Biochemist: The target is the alpha-ketoglutarate dependent kainoid synthase of Pseudo-nitzschia multiseries, represented by this sequence from its Fe2OG dioxygenase domain: TINSKKMFFTNRIYPQAEPSDEEEITHRLVPHLDTSFITLANQVPADNGFQGLFVETGDGKKVKVPGIRNSYLVFIGQSLSYLTKNYLPSALHGVDKPPSDLFEGSERSSLITFYEP

The starting design is a 73-residue minibinder: DDSDDDDEEESKILEKRAKKAAKKLEKKFGVKITVDHKNGAFVLTIKSEDGDEEEVLEAVLQLIYLILLARNQ

Predicted structure:
């Protein structure tokens, strides 16, 4: 019942433009763990079909998580994982850089809500 | 005593509890819940035709509560 300050909507539009001259971009969003309790992610996929969101498994493999209409992807954040002593594990996730032949039309967004109790 | 066996058994129990709780909450909230628990990645997908985020959040919170409640049995 204190949710008003704990809901953030973030609309992330990943760049389609080339990165700056002296840095190589390997991901649109590097792999990370959320510090939240729970994260809700609603993906808006790219017009050209690019699916960039992935979750890393414990053995380091990437699993693509497609954007599905009217669906929320739910991640366990570090706060909840900690409180349950890792019984509910947090999910390492990120967004891949599109391949060069899919760069045009690969803009995507995610509507992200971070819930804190 | 082998901790690898304990981790695998705990993972199977978590998945079973999550799927059981999900079936109950799918009926209660009129949503579809997919549980994916492999190799340390615990991820849920909740499909709601009306897209009401507050209802989705409530369903998620109730799902977590049911999983934790079952753990204490």
């Amino acid at each position: 019942t204190i949710n008003s300050k704990k809901m953030f909507f973030t609309n992330r539009i990943y760049p389609q433009a080339e990165p700056s001259d002296e840095e190589e971009i390997t991901h649109r969003l590097v792999p990370h763990l959320d510090t939240s309790f729970i994260t809700l992610a609603n993906q808006v996929p790219a017009d050209n079909g690019f699916q960039g969101l992935f979750v890393e498994t414990g053995d380091g493999k990437k699993v693509k998580v497609p954007g599905i209409r009217n669906s929320y992807l739910v991640f366990i954040g570090q706060s909840l994982s900690y409180l349950t002593k890792n019984y509910l594990p947090s999910a390492l996730h990120g967004v891949d850089k599109p391949p060069s032949d899919l760069f045009e039309g690969s803009e995507r967004s995610s509507l992200i809500t971070f819930y804190e109790p | 005593d082998d901790s690898d066996d304990d981790d695998e058994e705990e993972s199977k129990i978590l998945e079973k509890r999550a799927k059981k709780a999900a079936k109950k909450l799918e009926k209660k909230f009129g949503v579809k819940i997919t549980v994916d628990h492999k190799n340390g990645a615990f991820v849920l997908t909740i499909k709601s035709e009306d897209g009401d985020e507050e209802e989705v959040l409530e369903a998620v919170l109730q799902l977590i509560y049911l999983i934790l409640l079952a753990r204490n049995q």

Where do they meet?

Structural biologist: The binder's second strand pairs with a target strand, through backbone hydrogen bonds from binder L44 and I46 to target V74 and Y72. Its second helix covers a largely hydrophobic surface including target I38, L40, L80, Y87 and Y115. All structures and outcomes here are computed predictions, untested by experiment.

Biochemist: Round one combines I46->T and I64->F. Strand residue I46 rests on target V74, and helix residue I64 on target I38 and L80. Is the pair favourable?

Structural biologist: No, it is predicted to be unfavourable. F64 adds target I76 and L88, but T46 trades its V74 packing for another hydrogen bond to target Y72, and binder S48 loses its bond to target N70. Either swap could be responsible.

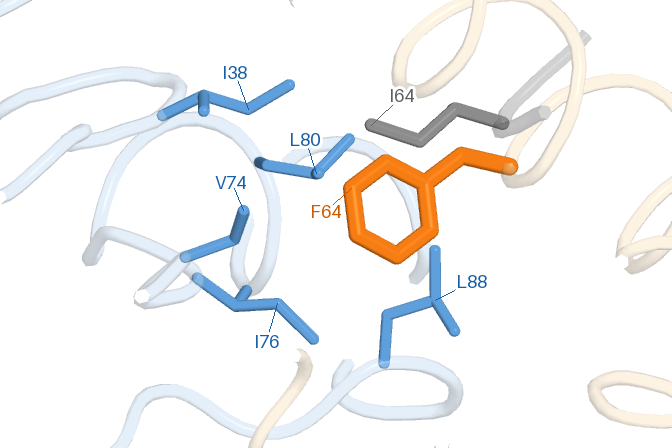
I64->F among target I38, V74, I76, L80 and L88, with the old side chain gray, the new one orange and target residues blue. Here and below, any dashes link polar atoms that lie close in one sampled model; the text goes by what most predictions agree on, which may be fewer bonds.

Biochemist: H37, in the binder's first strand, only grazes target P89. Does H37->R hold on as well?

Structural biologist: No, its predicted hold is far weaker. R37 finds no steady partner, binder F42 leaves target I76 and P89, and binder V43 leaves target V55. The harm seems indirect, through disturbed packing nearby.

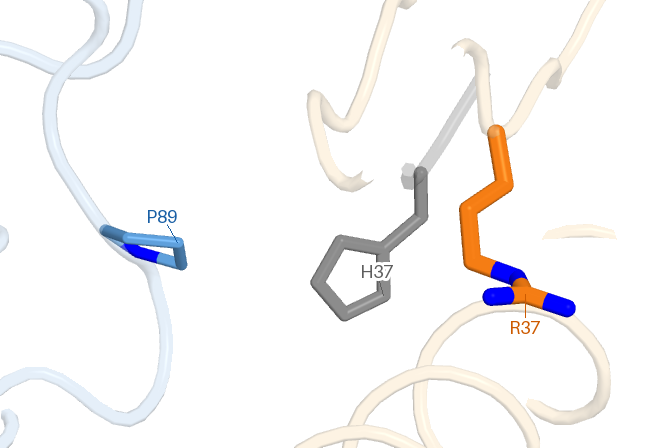
H37->R beside target P89.

Biochemist: Would the loop swaps E49->G and G51->P hurt the grip? E49 brushes target N70, and G51's backbone hydrogen-bonds to target Y72.

Structural biologist: No, binding is expected to hold steady. G49 has no stable contact and P51 loses the bond, while binder K47 and I64 gain packing that may compensate. The starting design remains the current lead.

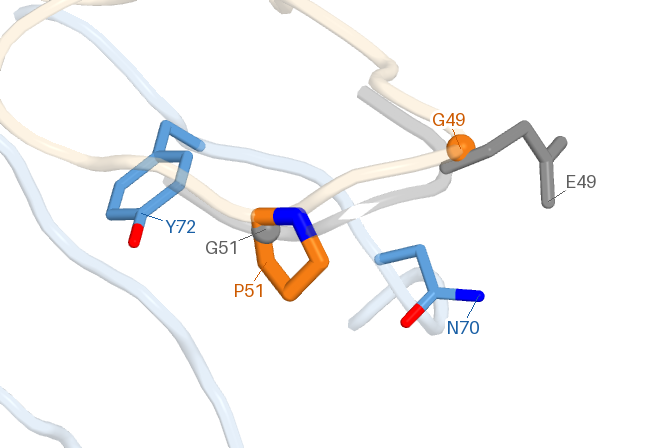
G51->P and E49->G with target N70 and Y72.

Biochemist: Next come K38->D and N39->Q. First-strand K38 skims target T57, while loop residue N39 lies against it and shares a backbone bond with target G58. Stronger or weaker?

Structural biologist: Stronger in the prediction, so both swaps enter the current lead. D38 contacts T57 and forms a salt bridge with target K61; Q39 keeps the backbone bond and meets target D59. Replacing a positive charge with a negative one near a lysine plausibly helps, though neither swap is tested alone.

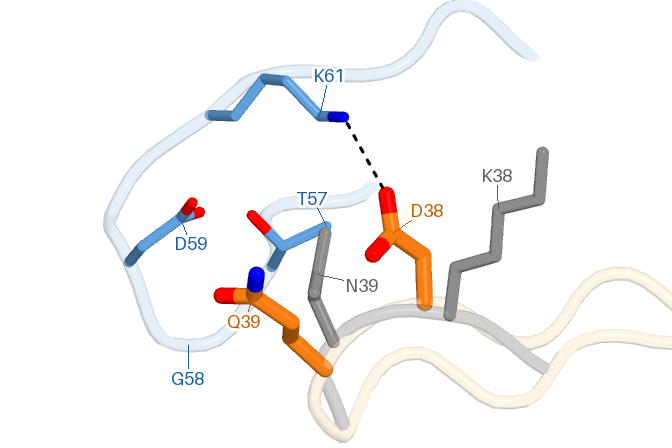
N39->Q and K38->D with target T57, G58, D59 and K61.

Biochemist: L57, in the binder's second helix, sits against target L40 and Y115. Does L57->E make it stickier?

Structural biologist: No, less sticky, as modelled. E57 gains a salt bridge to target K6 and a hydrogen bond to Y115, but leaves L40, and binder E53 and I64 lose some packing. The new bonds probably don't repay stripping water from a carboxylate.

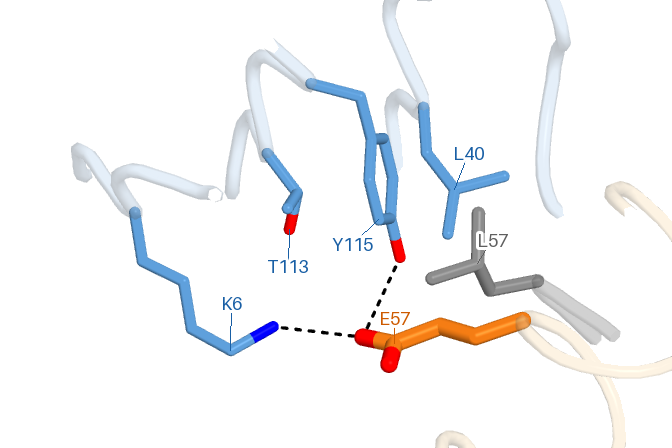
L57->E with target K6, L40, T113 and Y115.

Biochemist: Take that leucine again, still on target L40 and Y115. Claim: L57->F and the current lead bind about equally. True or false?

Structural biologist: True, by prediction, and leucine stays. F57 keeps Y115 and, like glutamate, loses L40. That suggests hydrophobic character matters more here than that particular contact.

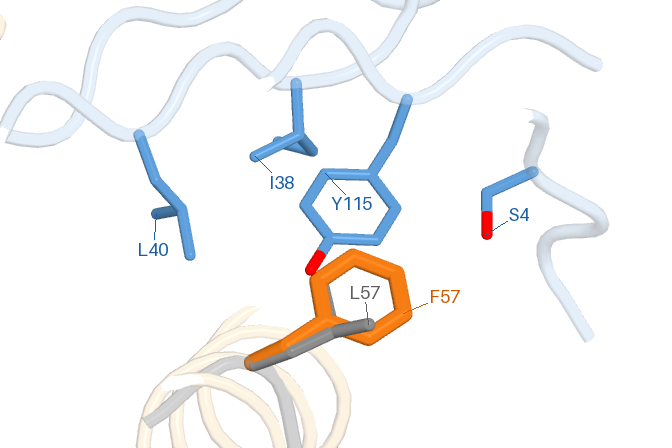
L57->F with target S4, I38, L40 and Y115.

Biochemist: Second-strand K47 lightly touches target R69, N70 and S71. Is K47->E favourable?

Structural biologist: It is predicted to be neutral and isn't kept. E47 settles against target I68 and S71, but the sign of the charge apparently matters little there.

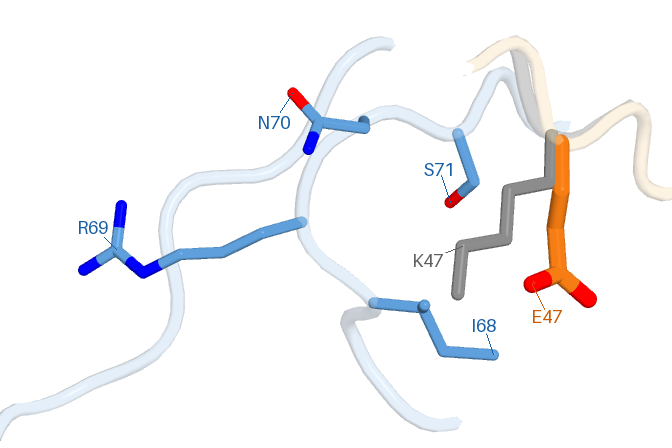
K47->E with target I68, R69, N70 and S71.

Biochemist: In the current lead's second helix, E53 contacts target L40, Y72 and T113, hydrogen-bonds to T113 and forms a salt bridge with target K6. Does E53->P hold on as well?

Structural biologist: No, its computed hold is weaker. P53 retains only Y72. Proline can supply neither polar interaction, which likely explains the decline.

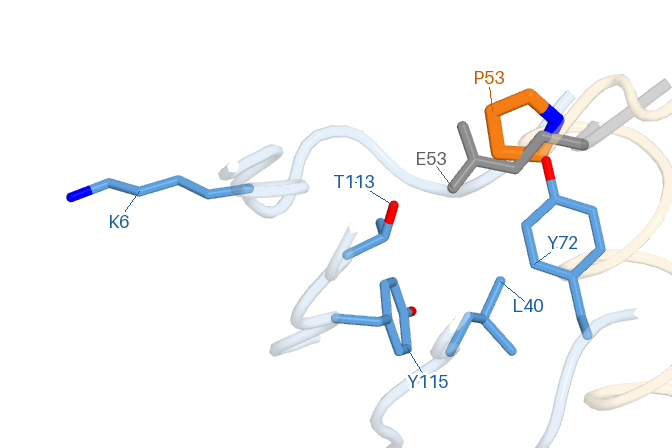
E53->P with target K6, L40, Y72, T113 and Y115.

Biochemist: Farther along that helix, L68 leans on target T84 and Y87. Would L68->F hurt the grip?

Structural biologist: Yes, it is expected to weaken binding. F68 keeps both partners and adds target L88, but binder I64 loses target L80. The larger ring may push neighbouring packing out of place.

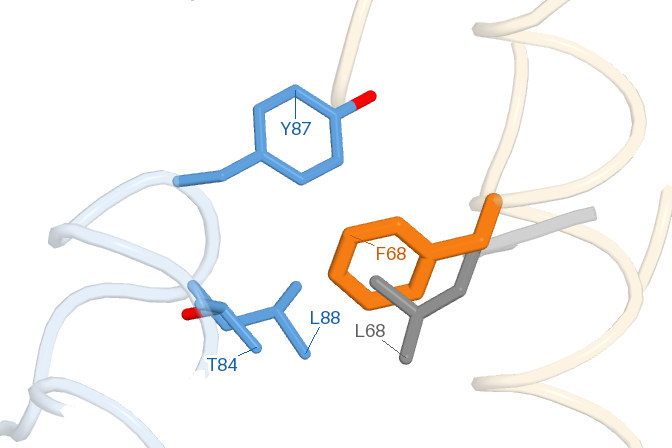
L68->F with target T84, Y87 and L88.

Biochemist: A41, in the binder's second strand, touches target T57. Is A41->T stronger or weaker than the current lead?

Structural biologist: Far weaker, as predicted. T41 adds target V55 and a hydrogen bond to target E56's backbone, yet binder F42 loses target P89 and binder I67 loses target Y87. A branched side chain here may shift how the whole binder sits.

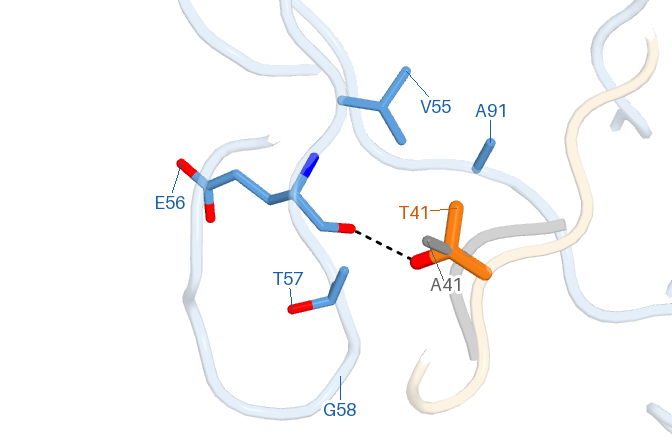
A41->T with target V55, E56, T57, G58 and A91.

Biochemist: Second-helix I67 lies against target Y87. Does I67->R make the binder stickier?

Structural biologist: No, far less sticky in the prediction. A backbone hydrogen bond replaces the packing on Y87. Binder R17 loses its bond to that tyrosine, and binder Q39 and A41 lose their interactions with target G58 and T57. A long, charged side chain seems to unsettle even distant contacts.

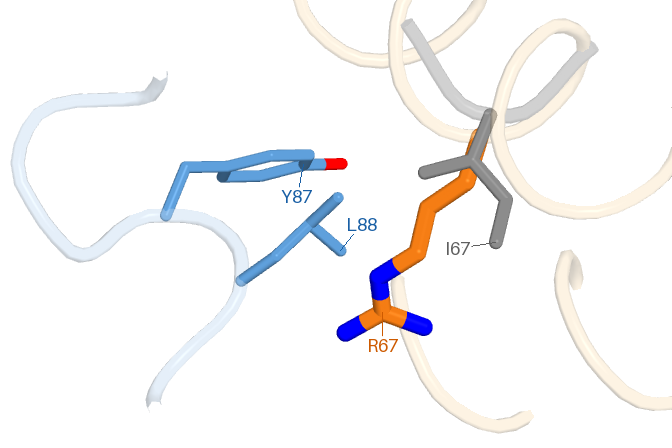
I67->R with target Y87 and L88.

Biochemist: Second-strand L44 meets target V74 through both backbone bonding and packing. Claim: L44->F binds about as well as the current lead. True or false?

Structural biologist: False; predicted binding is worse. F44 preserves both interactions, so the contacts don't explain the result.

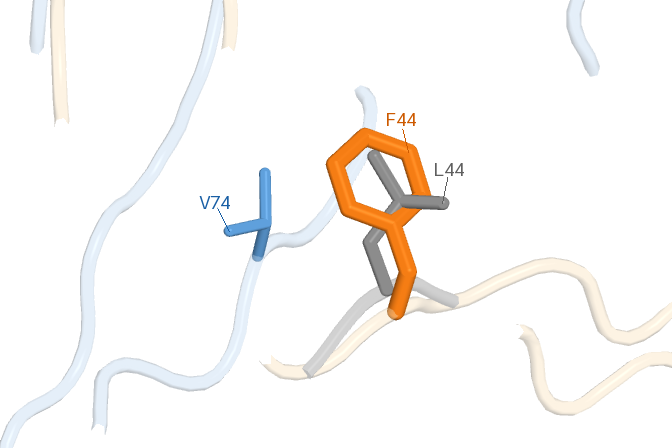
L44->F beside target V74.

Biochemist: This round pairs D38->R with G40->E. D38 contacts target T57 and forms the salt bridge to K61, while loop residue G40 grazes target P89 and S90. Is that favourable?

Structural biologist: No, the prediction is unfavourable. R38 has no steady contact, and E40 merely brushes target G58. This fits a preference for negative charge near K61, although losing a flexible loop glycine could also contribute.

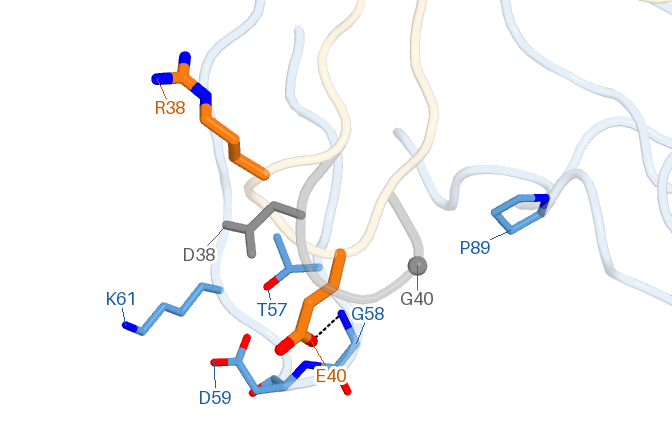
G40->E and D38->R with target T57, G58, D59, K61 and P89.

Biochemist: Back to binder L44, paired with and resting on target V74. Does L44->D hold on as well?

Structural biologist: No, it is predicted to hold far less well. No reliable binding arrangement emerges, so its contacts can't be described. Aspartate favours strands poorly and would put charge beside a valine, both plausible costs.

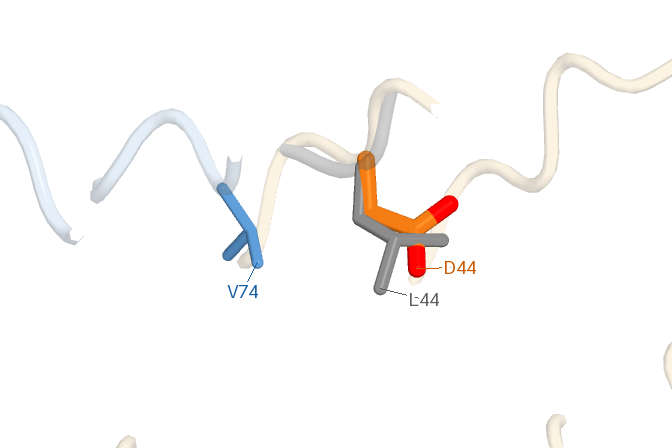
L44->D beside target V74.

Biochemist: Its strand neighbour V43 contacts target V55, L73 and F75. Would V43->Y hurt the grip?

Structural biologist: No, the modelled grip improves, and Y43 joins the current lead. It keeps those partners and reaches target V65. The ring probably fills a hydrophobic patch that valine only partly covers.

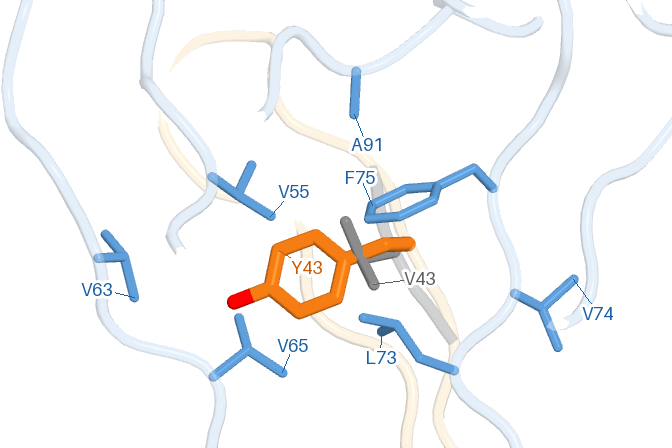
V43->Y with target V55, V63, V65, L73, V74, F75 and A91.

Biochemist: First-strand D36 has no stable contact with the target. Is D36->F stronger or weaker?

Structural biologist: Neither; predicted binding is on par, and D36 stays. F36 reaches target V63 and binder Q39 and A41 gain contacts, while binder L61 loses target Y115. The changes may offset each other.

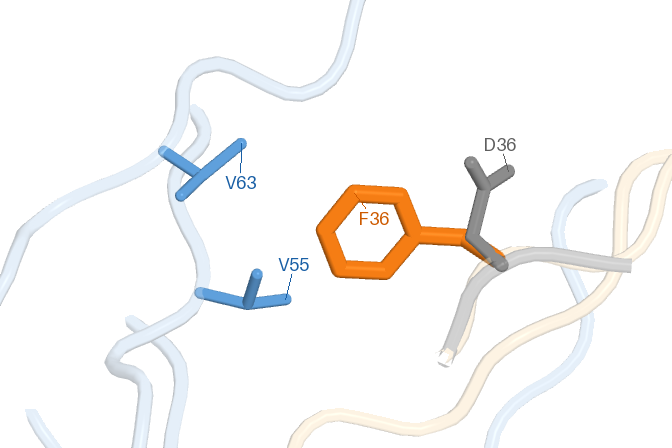
D36->F with target V55 and V63.

Biochemist: Do G51->L and E54->D make the binder stickier? Loop residue G51 has its backbone bond to target Y72, and second-helix E54 has no steady target partner.

Structural biologist: No, about equally sticky as computed, so neither is kept. Neither new residue makes a lasting target contact. As with proline at 51, the bond seems dispensable, perhaps because binder K47 again gains packing on target S71.

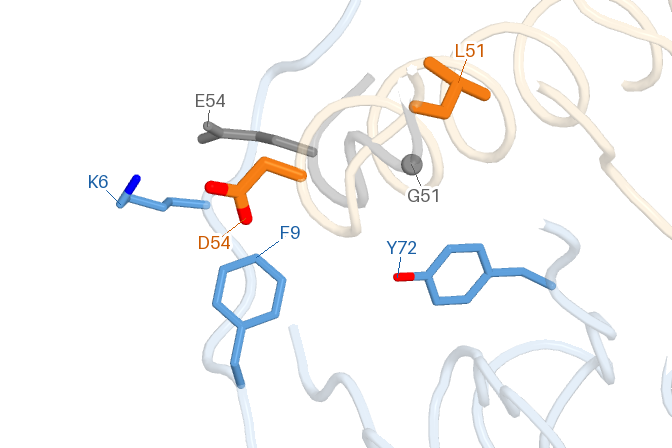
G51->L and E54->D with target K6, F9 and Y72.

Biochemist: Now F42->T with S48->K. Second-strand F42 rests on target I76 and P89, and loop residue S48 shares a backbone bond with target N70. Claim: binding matches the current lead. True or false?

Structural biologist: False; predicted binding is far worse. K48 keeps the backbone bond, but T42 only skims target P89 and A91, and binder L14 and E53 lose some packing. Removing the ring is the likelier cause, though the paired swaps leave that unproven.

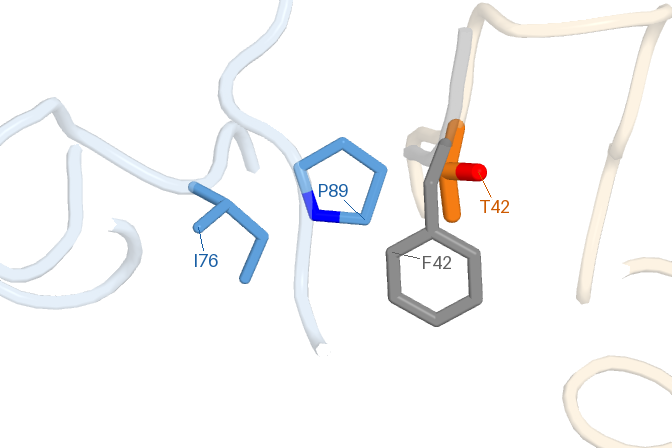
F42->T with target I76 and P89.

Biochemist: Which design comes out best overall?

Structural biologist: The one carrying K38->D, N39->Q and V43->Y. It is predicted to bind far better than the start, with a confidently modelled interface: DDSDDDDEEESKILEKRAKKAAKKLEKKFGVKITVDHDQGAFYLTIKSEDGDEEEVLEAVLQLIYLILLARNQ

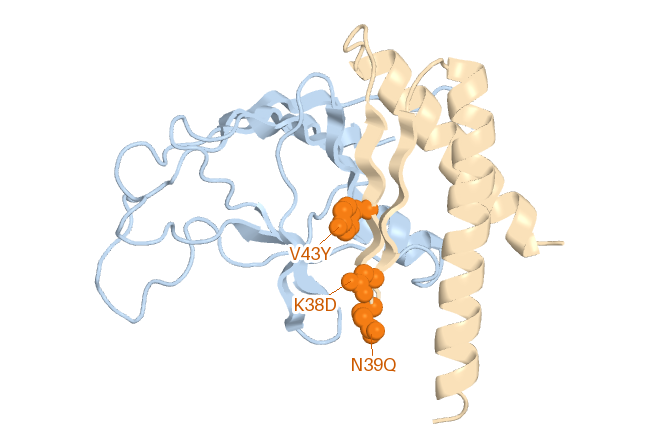
The whole final complex, with the target pale blue, the binder pale orange and side chains that differ from the start as orange spheres.

Biochemist: So what does this target want from a binder?

Structural biologist: The predictions favour a paired strand with closely fitted side chains: small alanine at binder position 41, probably an aromatic at 42, tyrosine at 43, and leucine at 44 beside isoleucine at 46. In the binder's second helix, they favour glutamate at 53, a hydrophobic residue at 57, and aliphatic side chains at 67, 68 and possibly 64. Binder D38 and Q39 are favoured together, although the salt bridge to target K61 is not a steady feature of the final complex. Binder positions 36, 47, 49, 51 and 54 tolerate the swaps tried.

They disfavour charge at binder 44, 57 or 67, arginine at 37, threonine at 41, proline at 53 and phenylalanine at 44 or 68. An added contact seems to help most when the surrounding packing survives.